Biochemist: The target is a cold shock domain-containing protein from a Microbacteriaceae bacterium.

Target sequence: MPTGHVKFFDNVKGFGFVQSDEGTEAFLHVSNLPDGTTDIKPGTRIEYSIVDSKRGAQVMTMRIIEVPESLEKKQRANARMKNEDLVILVEGLISALDKIRPGIEHGRLPEGASAEKLARLLRTLADQLHS

Starting nanobody, numbered sequentially: DVQLVESGGGLVNPGGSLRLSCAASGRTISNSLVGWFRQAPGKEREFVVAIHEEYTIKDAVSLEGRFTISRDNAKNTVYLQINSLRPEDTAVYYCASDGGRVRSYPGTDESYAYWGQGTLVTVSS

Modelled complex:
Amino acid sequence: MPTGHVKFFDNVKGFGFVQSDEGTEAFLHVSNLPDGTTDIKPGTRIEYSIVDSKRGAQVMTMRIIEVPESLEKKQRANARMKNEDLVILVEGLISALDKIRPGIEHGRLPEGASAEKLARLLRTLADQLHS
Amino acid sequence: DVQLVESGGGLVNPGGSLRLSCAASGRTISNSLVGWFRQAPGKEREFVVAIHEEYTIKDAVSLEGRFTISRDNAKNTVYLQINSLRPEDTAVYYCASDGGRVRSYPGTDESYAYWGQGTLVTVSS
Repeated sequence: MPTGHVKFFDNVKGFGFVQSDEGTEAFLHVSNLPDGTTDIKPGTRIEYSIVDSKRGAQVMTMRIIEVPESLEKKQRANARMKNEDLVILVEGLISALDKIRPGIEHGRLPEGASAEKLARLLRTLADQLHS
Repeated sequence: DVQLVESGGGLVNPGGSLRLSCAASGRTISNSLVGWFRQAPGKEREFVVAIHEEYTIKDAVSLEGRFTISRDNAKNTVYLQINSLRPEDTAVYYCASDGGRVRSYPGTDESYAYWGQGTLVTVSS
């Protein structure tokens, strides 16, 4: 799997780009971030897979290898998600629900990893609403 | 109301250049994803290039380097510089802006909520 870094990410609009160590770029959507993650800082090192299309390479799966400035992460440990992060979570849920709707219309539900990801996002939002 | 108004189209010779403008009102475009699309007669509308902050989003049409997008925040205007014009660049060029979130790749129509009326570029053969 390629390795690289996050080149740019806008957590309000929910997209960015990654660049491999070889210099190739791929599109990154917020829905393909690791479970429970709604933002990712530029410079974050990642290992990822891509899907090629007529519109270019897009990140399919990823994991974080190394983040810039680890001290800033400690400041968030005990806080409720900020409103802007909650909005990104909600946007990701809307996108995921839109993706499963055609299957549901034909009697199909998501299974496996896709179902587990959606369930975790729903649980994350539910936890925020109960706090 | 958000409005986008394209200008700068016209008739040009092959090898010439044009600069198209997209003037926005009703919102500040410095925080917006702004894209250029084009539609040739009888063809589907296709993505050319987009800008978000300092980042340029390119696709097959713009990868050759003939298209340069830029933004003037003081004038609330985005520009498309088209160099080395070819007859196949003849099209109506549309400016578009997002509605606050992007559901898919920025090179698709679905990522944009606001559209201009278009400006015609004709490259003589």

All structures and binding effects discussed here are computed predictions, not experimental measurements.

What does changing the binder's serine 32 to aspartate do to target engagement?

Structural biologist: It probably weakens engagement. Ser32, in CDR1, only grazes the target's Lys13. A carboxylate might seem a good partner for that lysine, but this design has no reliable pose, so the cause is unclear. The starting nanobody remains our reference.

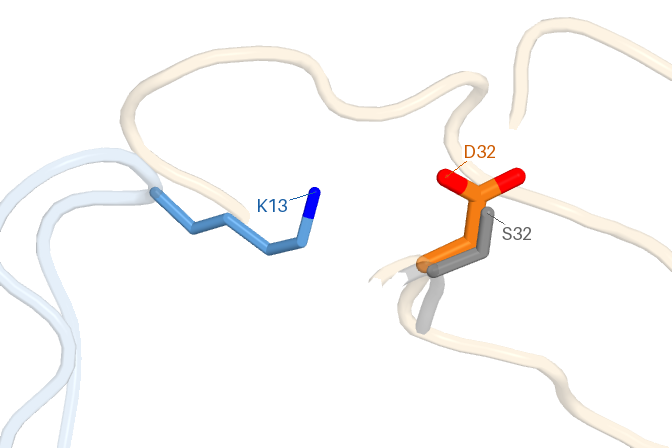
Serine 32 to aspartate near target Lys13, overlaid on the earlier pose, with the old side chain gray, the new one orange and the target blue. Each close-up shows one of several predicted models, with close polar atoms joined by dashes; a bond that most other predictions lack is treated as absent in the text.

Biochemist: Is proline 106 to alanine enhancing, neutral or detrimental for affinity?

Structural biologist: Detrimental, by prediction. Pro106 in CDR3 rests against the target's Phe15 and Phe27. The alanine design cannot be placed with confidence, but I suspect a lone methyl group covers too little of those aromatic rings.

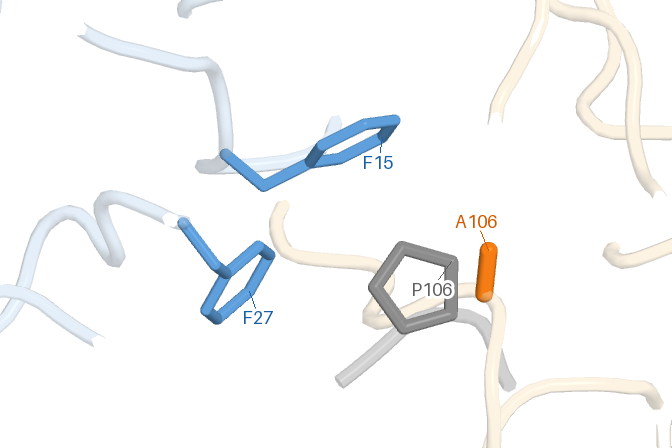
Proline 106 to alanine, overlaid on the earlier pose, with target Phe15 and Phe27.

Biochemist: Would a design changing aspartate 59 to glutamate outcompete the reference?

Structural biologist: No, plausibly it would lose. Asp59 in CDR2 lies at the edge of the target's Lys54 and Arg55. Glutamate keeps the charge and adds a methylene, so length may matter here, though there is no dependable pose to show how.

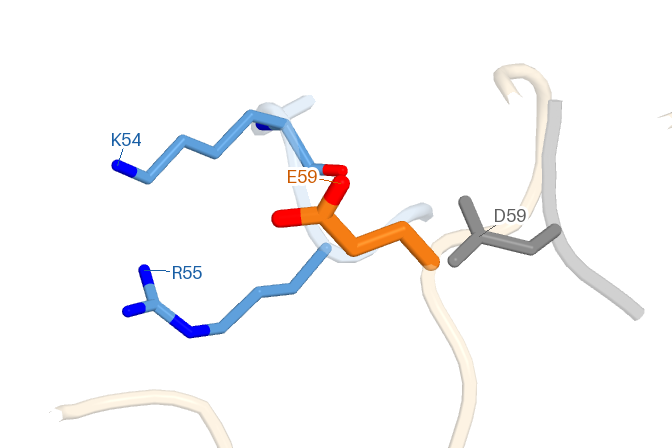
Aspartate 59 to glutamate beside target Lys54 and Arg55.

Biochemist: What do you predict for histidine 52 to tyrosine together with aspartate 98 to glutamate?

Structural biologist: Probably no change in engagement. His52 in CDR2 sits against the target's Phe8, Asp10, Lys13 and Phe15, and hydrogen-bonds to Asp10. Tyrosine keeps all of that except the packing against Asp10. In CDR3, Glu98 preserves the salt bridge that Asp98 makes with target Lys13, and the binder's Arg101 gains a hydrogen bond to the backbone of target Val12. Similar chemistry seems to do a similar job, and neither replacement is kept.

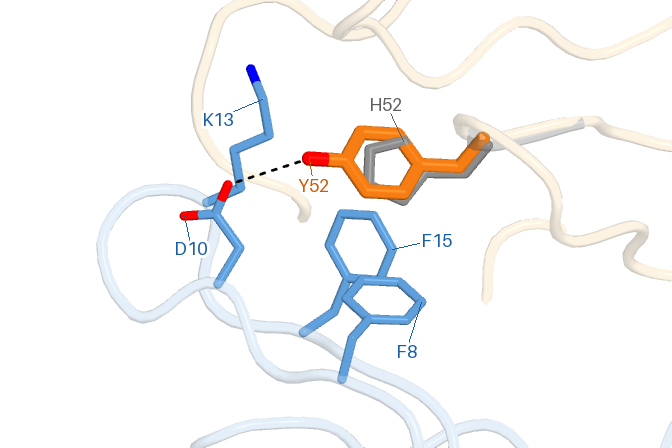
Histidine 52 to tyrosine in the new pose, with target Phe8, Asp10, Lys13 and Phe15.

Biochemist: How would you classify histidine 52 to leucine?

Structural biologist: Neutral for predicted affinity, so the reference stands. Leucine touches the same four target residues but cannot hydrogen-bond to Asp10, while the binder's Leu33 gains contact with target Phe15. The hydrogen bond appears dispensable, perhaps because nonpolar packing makes up for it.

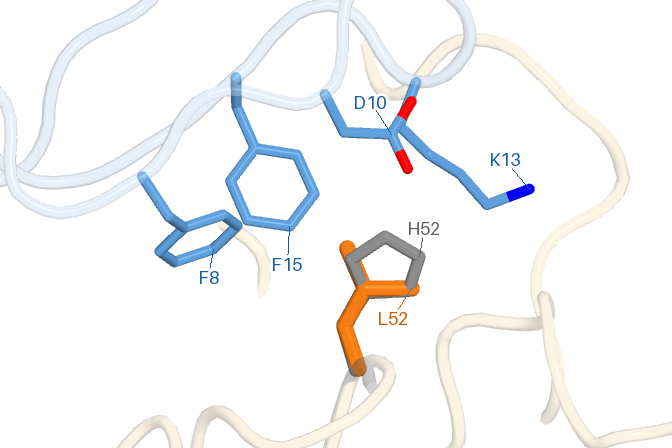
Histidine 52 to leucine in the new pose, with target Phe8, Asp10, Lys13 and Phe15.

Biochemist: Would asparagine 31 to aspartate, plus arginine 103 to lysine, beat the reference?

Structural biologist: Yes, plausibly it would. Residue 31 in CDR1 keeps its backbone hydrogen bond to target Lys13, and residue 103 in CDR3 still only brushes target His29. Elsewhere, the binder's Tyr105 and Pro106 take over contact with target Phe17 from its Tyr55, and its Val102 now packs against target Lys13. Asp31 may offer that lysine a favorable charge, but neither replacement is tested alone. Both go into the new reference.

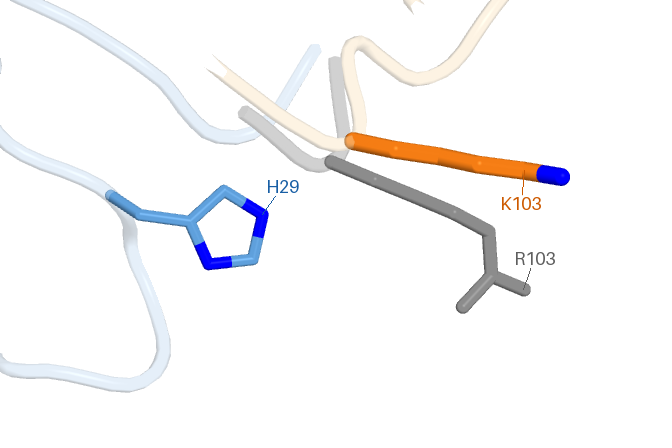
Arginine 103 to lysine in the new pose, beside target His29.

Biochemist: What happens to engagement on changing proline 106 to valine?

Structural biologist: It probably weakens. Proline now touches the target's Phe15, Phe17 and Phe27, whereas valine misses Phe17. The binder's Tyr105 also loses Phe17, and its Val102 and Thr108 stop packing against target Lys13 and Arg55, respectively. New contacts form, from binder Asp59 to target Arg55, Lys103 to His29 and Tyr105 to Gln58, but apparently they do not compensate.

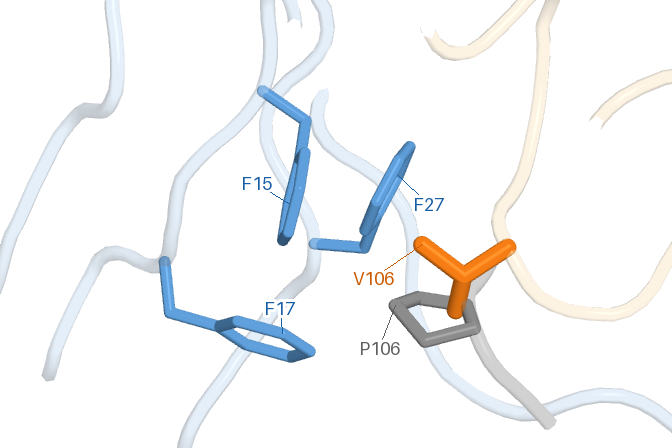
Proline 106 to valine with target Phe15, Phe17 and Phe27.

Biochemist: Where does glycine 107 to arginine fall: enhancing, neutral or detrimental?

Structural biologist: Strongly detrimental, in the prediction. Gly107 in CDR3 has no consistent contact with the target, and the arginine design finds no convincing pose. The loop, with its present side chains, may lack room for such a large residue.

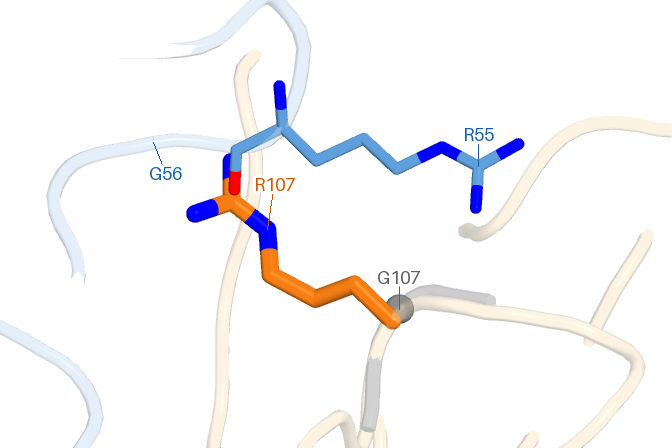
Glycine 107 to arginine, overlaid on the earlier pose, with target Arg55 and Gly56.

Biochemist: Would histidine 52 to phenylalanine with proline 106 to valine outcompete the reference?

Structural biologist: No, it would be expected to lose. His52 and Pro106 both touch target Phe15 in the reference, and where their replacements sit is uncertain. Valine alone is already unfavorable here, so phenylalanine cannot be singled out for blame.

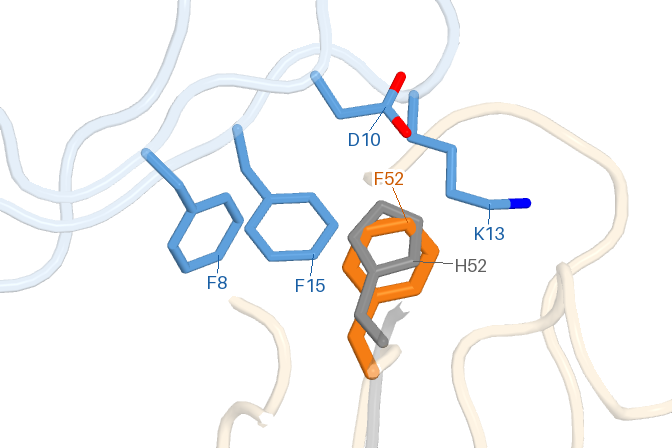
Histidine 52 to phenylalanine with target Phe8, Asp10, Lys13 and Phe15.

Biochemist: What follows from pairing proline 106 to valine with glycine 107 to arginine?

Structural biologist: Probably much weaker engagement. Proline's contacts with the three target phenylalanines give way to no trustworthy arrangement. Each replacement is unfavorable alone in this reference, and neither rescues the other.

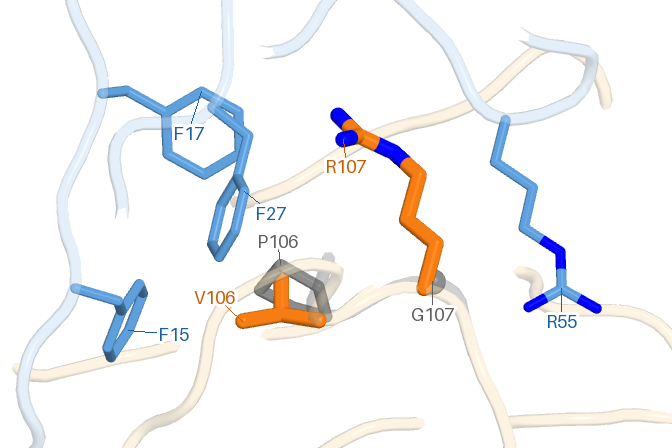
Proline 106 to valine and glycine 107 to arginine, overlaid on the earlier pose, with target Phe15, Phe17, Phe27 and Arg55.

Biochemist: How do you classify leucine 33 to isoleucine combined with tyrosine 55 to leucine?

Structural biologist: Detrimental to modelled affinity. In the reference, Leu33 in CDR1 leans on target Phe15, and Tyr55 in CDR2 on target Phe8. Moving a branch point or removing an aromatic ring could spoil that fit, but the pose is unresolved and the two effects cannot be separated.

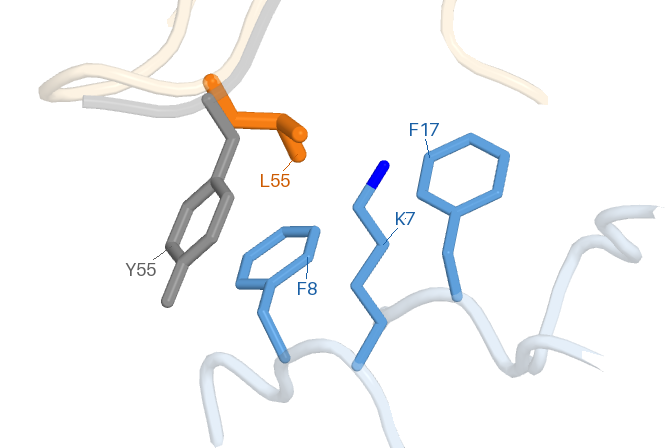
Tyrosine 55 to leucine with target Lys7, Phe8 and Phe17.

Biochemist: Would tyrosine 105 to aspartate win against the reference?

Structural biologist: No, plausibly it would lose. Tyr105 in CDR3 spans the target's Phe17, Phe27 and Arg55. Aspartate forms a salt bridge with Arg55 but leaves both rings. The binder also loses packing from Val102, Pro106 and Thr108 to target Lys13, Phe17 and Arg55, respectively. One charge pair seems a poor trade for that much surface.

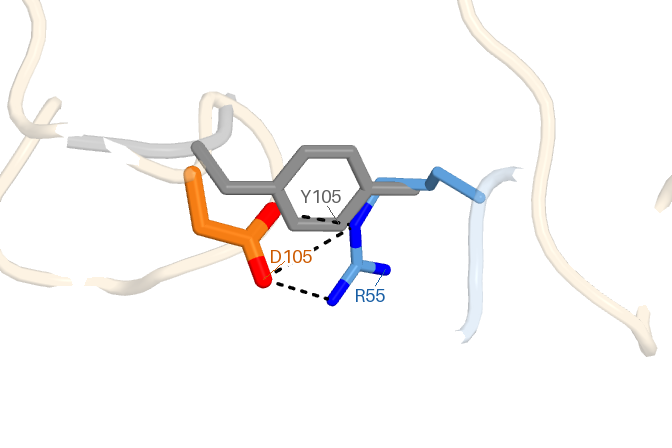
Tyrosine 105 to aspartate in the new pose, beside target Arg55.

Biochemist: What is the consequence of arginine 101 to aspartate together with valine 102 to tryptophan?

Structural biologist: Probably far weaker engagement. Both CDR3 residues lie against target Lys13. Val102 also touches target Phe15, and its backbone hydrogen-bonds to the target's Lys13 backbone and His29. No clear pose emerges after the change. Tryptophan's bulk might disrupt this close fit, though the charge reversal could also be responsible.

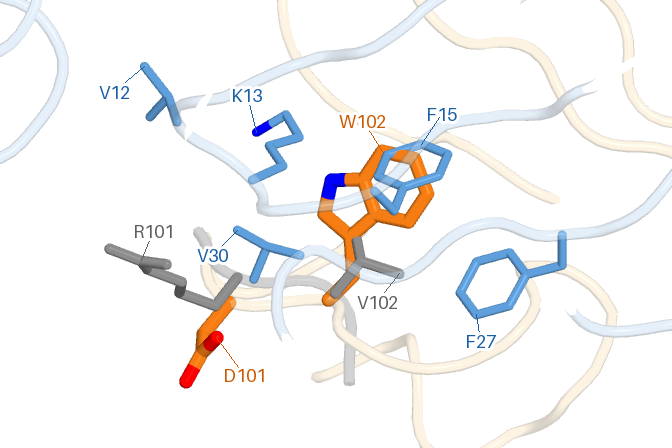
Valine 102 to tryptophan and arginine 101 to aspartate, overlaid on the earlier pose, with target Val12, Lys13, Phe15, Phe27 and Val30.

Biochemist: Is tyrosine 105 to alanine enhancing, neutral or detrimental?

Structural biologist: It is predicted to be severely detrimental, and the design has no settled pose. Alanine offers neither tyrosine's ring for target Phe17 and Phe27 nor aspartate's charge for target Arg55, which may explain the larger loss.

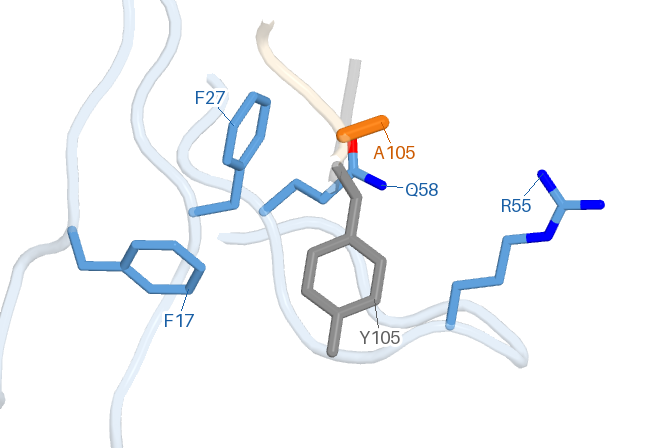
Tyrosine 105 to alanine, overlaid on the earlier pose, with target Phe17, Phe27, Arg55 and Gln58.

Biochemist: Would tyrosine 105 to aspartate combined with glycine 107 to arginine outcompete the reference?

Structural biologist: Yes, plausibly it would, although each loses alone. Where glycine had no steady partner, Arg107 lies against the target's Phe17, Arg55 and Gly56 and hydrogen-bonds to the backbones of Arg55 and Ala57. The binder's Asp105 touches target Phe27 and hydrogen-bonds to Gln58, and its Ala60 gains a backbone-to-backbone hydrogen bond with target Arg55.

Arginine thus inherits two of tyrosine's partners, Phe17 and Arg55. My inference is that removing the ring makes room for arginine, which in turn covers the surface aspartate leaves bare. Both replacements join the reference.

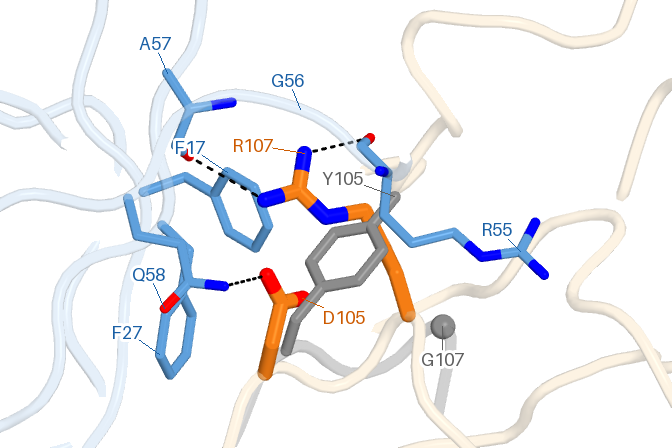
Tyrosine 105 to aspartate and glycine 107 to arginine with target Phe17, Phe27, Arg55, Gly56, Ala57 and Gln58.

Biochemist: What do you expect from serine 32 to arginine?

Structural biologist: Probably no change in engagement. Like serine, arginine only skims target Lys13, suggesting that the longer side chain is accommodated without adding anything useful. It is not carried forward.

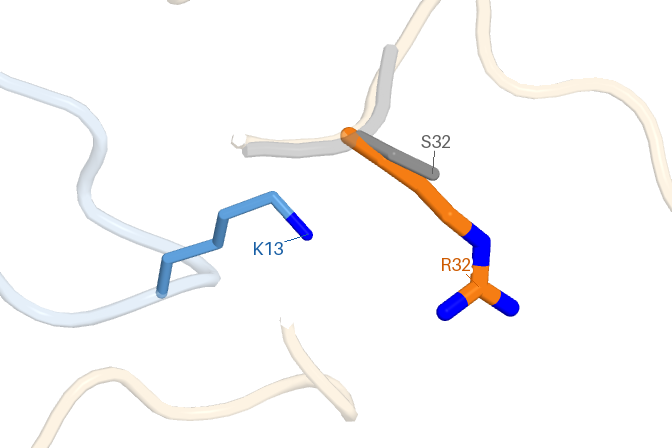
Serine 32 to arginine near target Lys13.

Biochemist: How would you classify proline 106 to valine in the current reference?

Structural biologist: Enhancing, by prediction, and it is kept. This time valine retains all of proline's target partners, Phe15, Phe17 and Phe27, whereas between the binder's Tyr105 and Gly107 it misses Phe17. Unchanged partners do not explain a gain, but the loop carrying Asp105 and Arg107 may present valine's branched side chain more snugly to the rings.

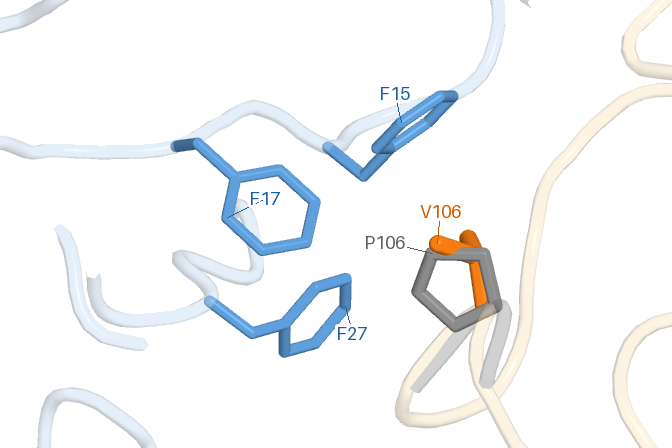
Proline 106 to valine against target Phe15, Phe17 and Phe27.

Biochemist: Which design comes out best overall?

Structural biologist: That one, which carries Asp31, Lys103, Asp105, Val106 and Arg107. It is predicted to bind far better than the starting nanobody, with moderate confidence in the modelled interface.

Its sequence is: DVQLVESGGGLVNPGGSLRLSCAASGRTISDSLVGWFRQAPGKEREFVVAIHEEYTIKDAVSLEGRFTISRDNAKNTVYLQINSLRPEDTAVYYCASDGGRVKSDVRTDESYAYWGQGTLVTVSS

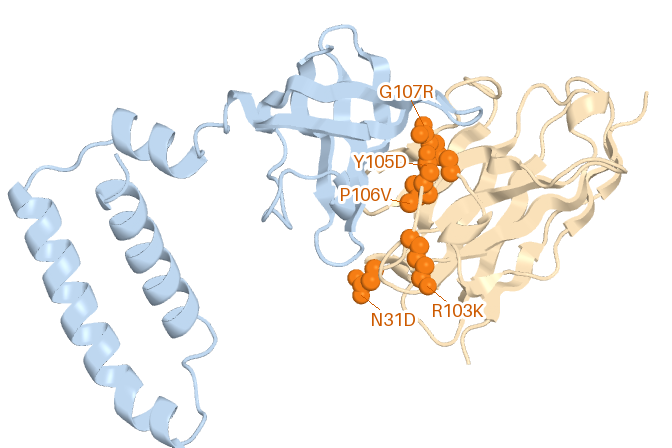
The whole final complex, with the target pale blue, the binder pale orange and the side chains that differ from the start as orange spheres.

Biochemist: So what does this target want from a binder?

Structural biologist: The predictions favor covering its aromatic patch of Phe15, Phe17 and Phe27 while hydrogen-bonding to its stretch from Arg55 to Gln58. CDR3 does that best with aspartate at 105, valine at 106 and arginine at 107. These depend on one another: aspartate and arginine help only as a pair, and valine only once both are present.

Around target Lys13, the favored design keeps an acidic residue at binder position 98 and backbone hydrogen bonds from positions 31 and 102, with a compact valine at 102. Binder position 52 packs against target Phe8 and Phe15 and accepts histidine, leucine or, alongside Glu98, tyrosine. The binder's Leu33, Tyr55 and Ile57 add cover for the phenylalanines, and its Asp59 ends up in a salt bridge with target Arg55.

In the backgrounds tried, the predictions argue against alanine at binder positions 105 or 106, aspartate at 32 and glutamate at 59, and against pairing Asp101 with Trp102 or Ile33 with Leu55. Above all, they favor adding polar contacts in ways that keep the target's aromatic rings covered.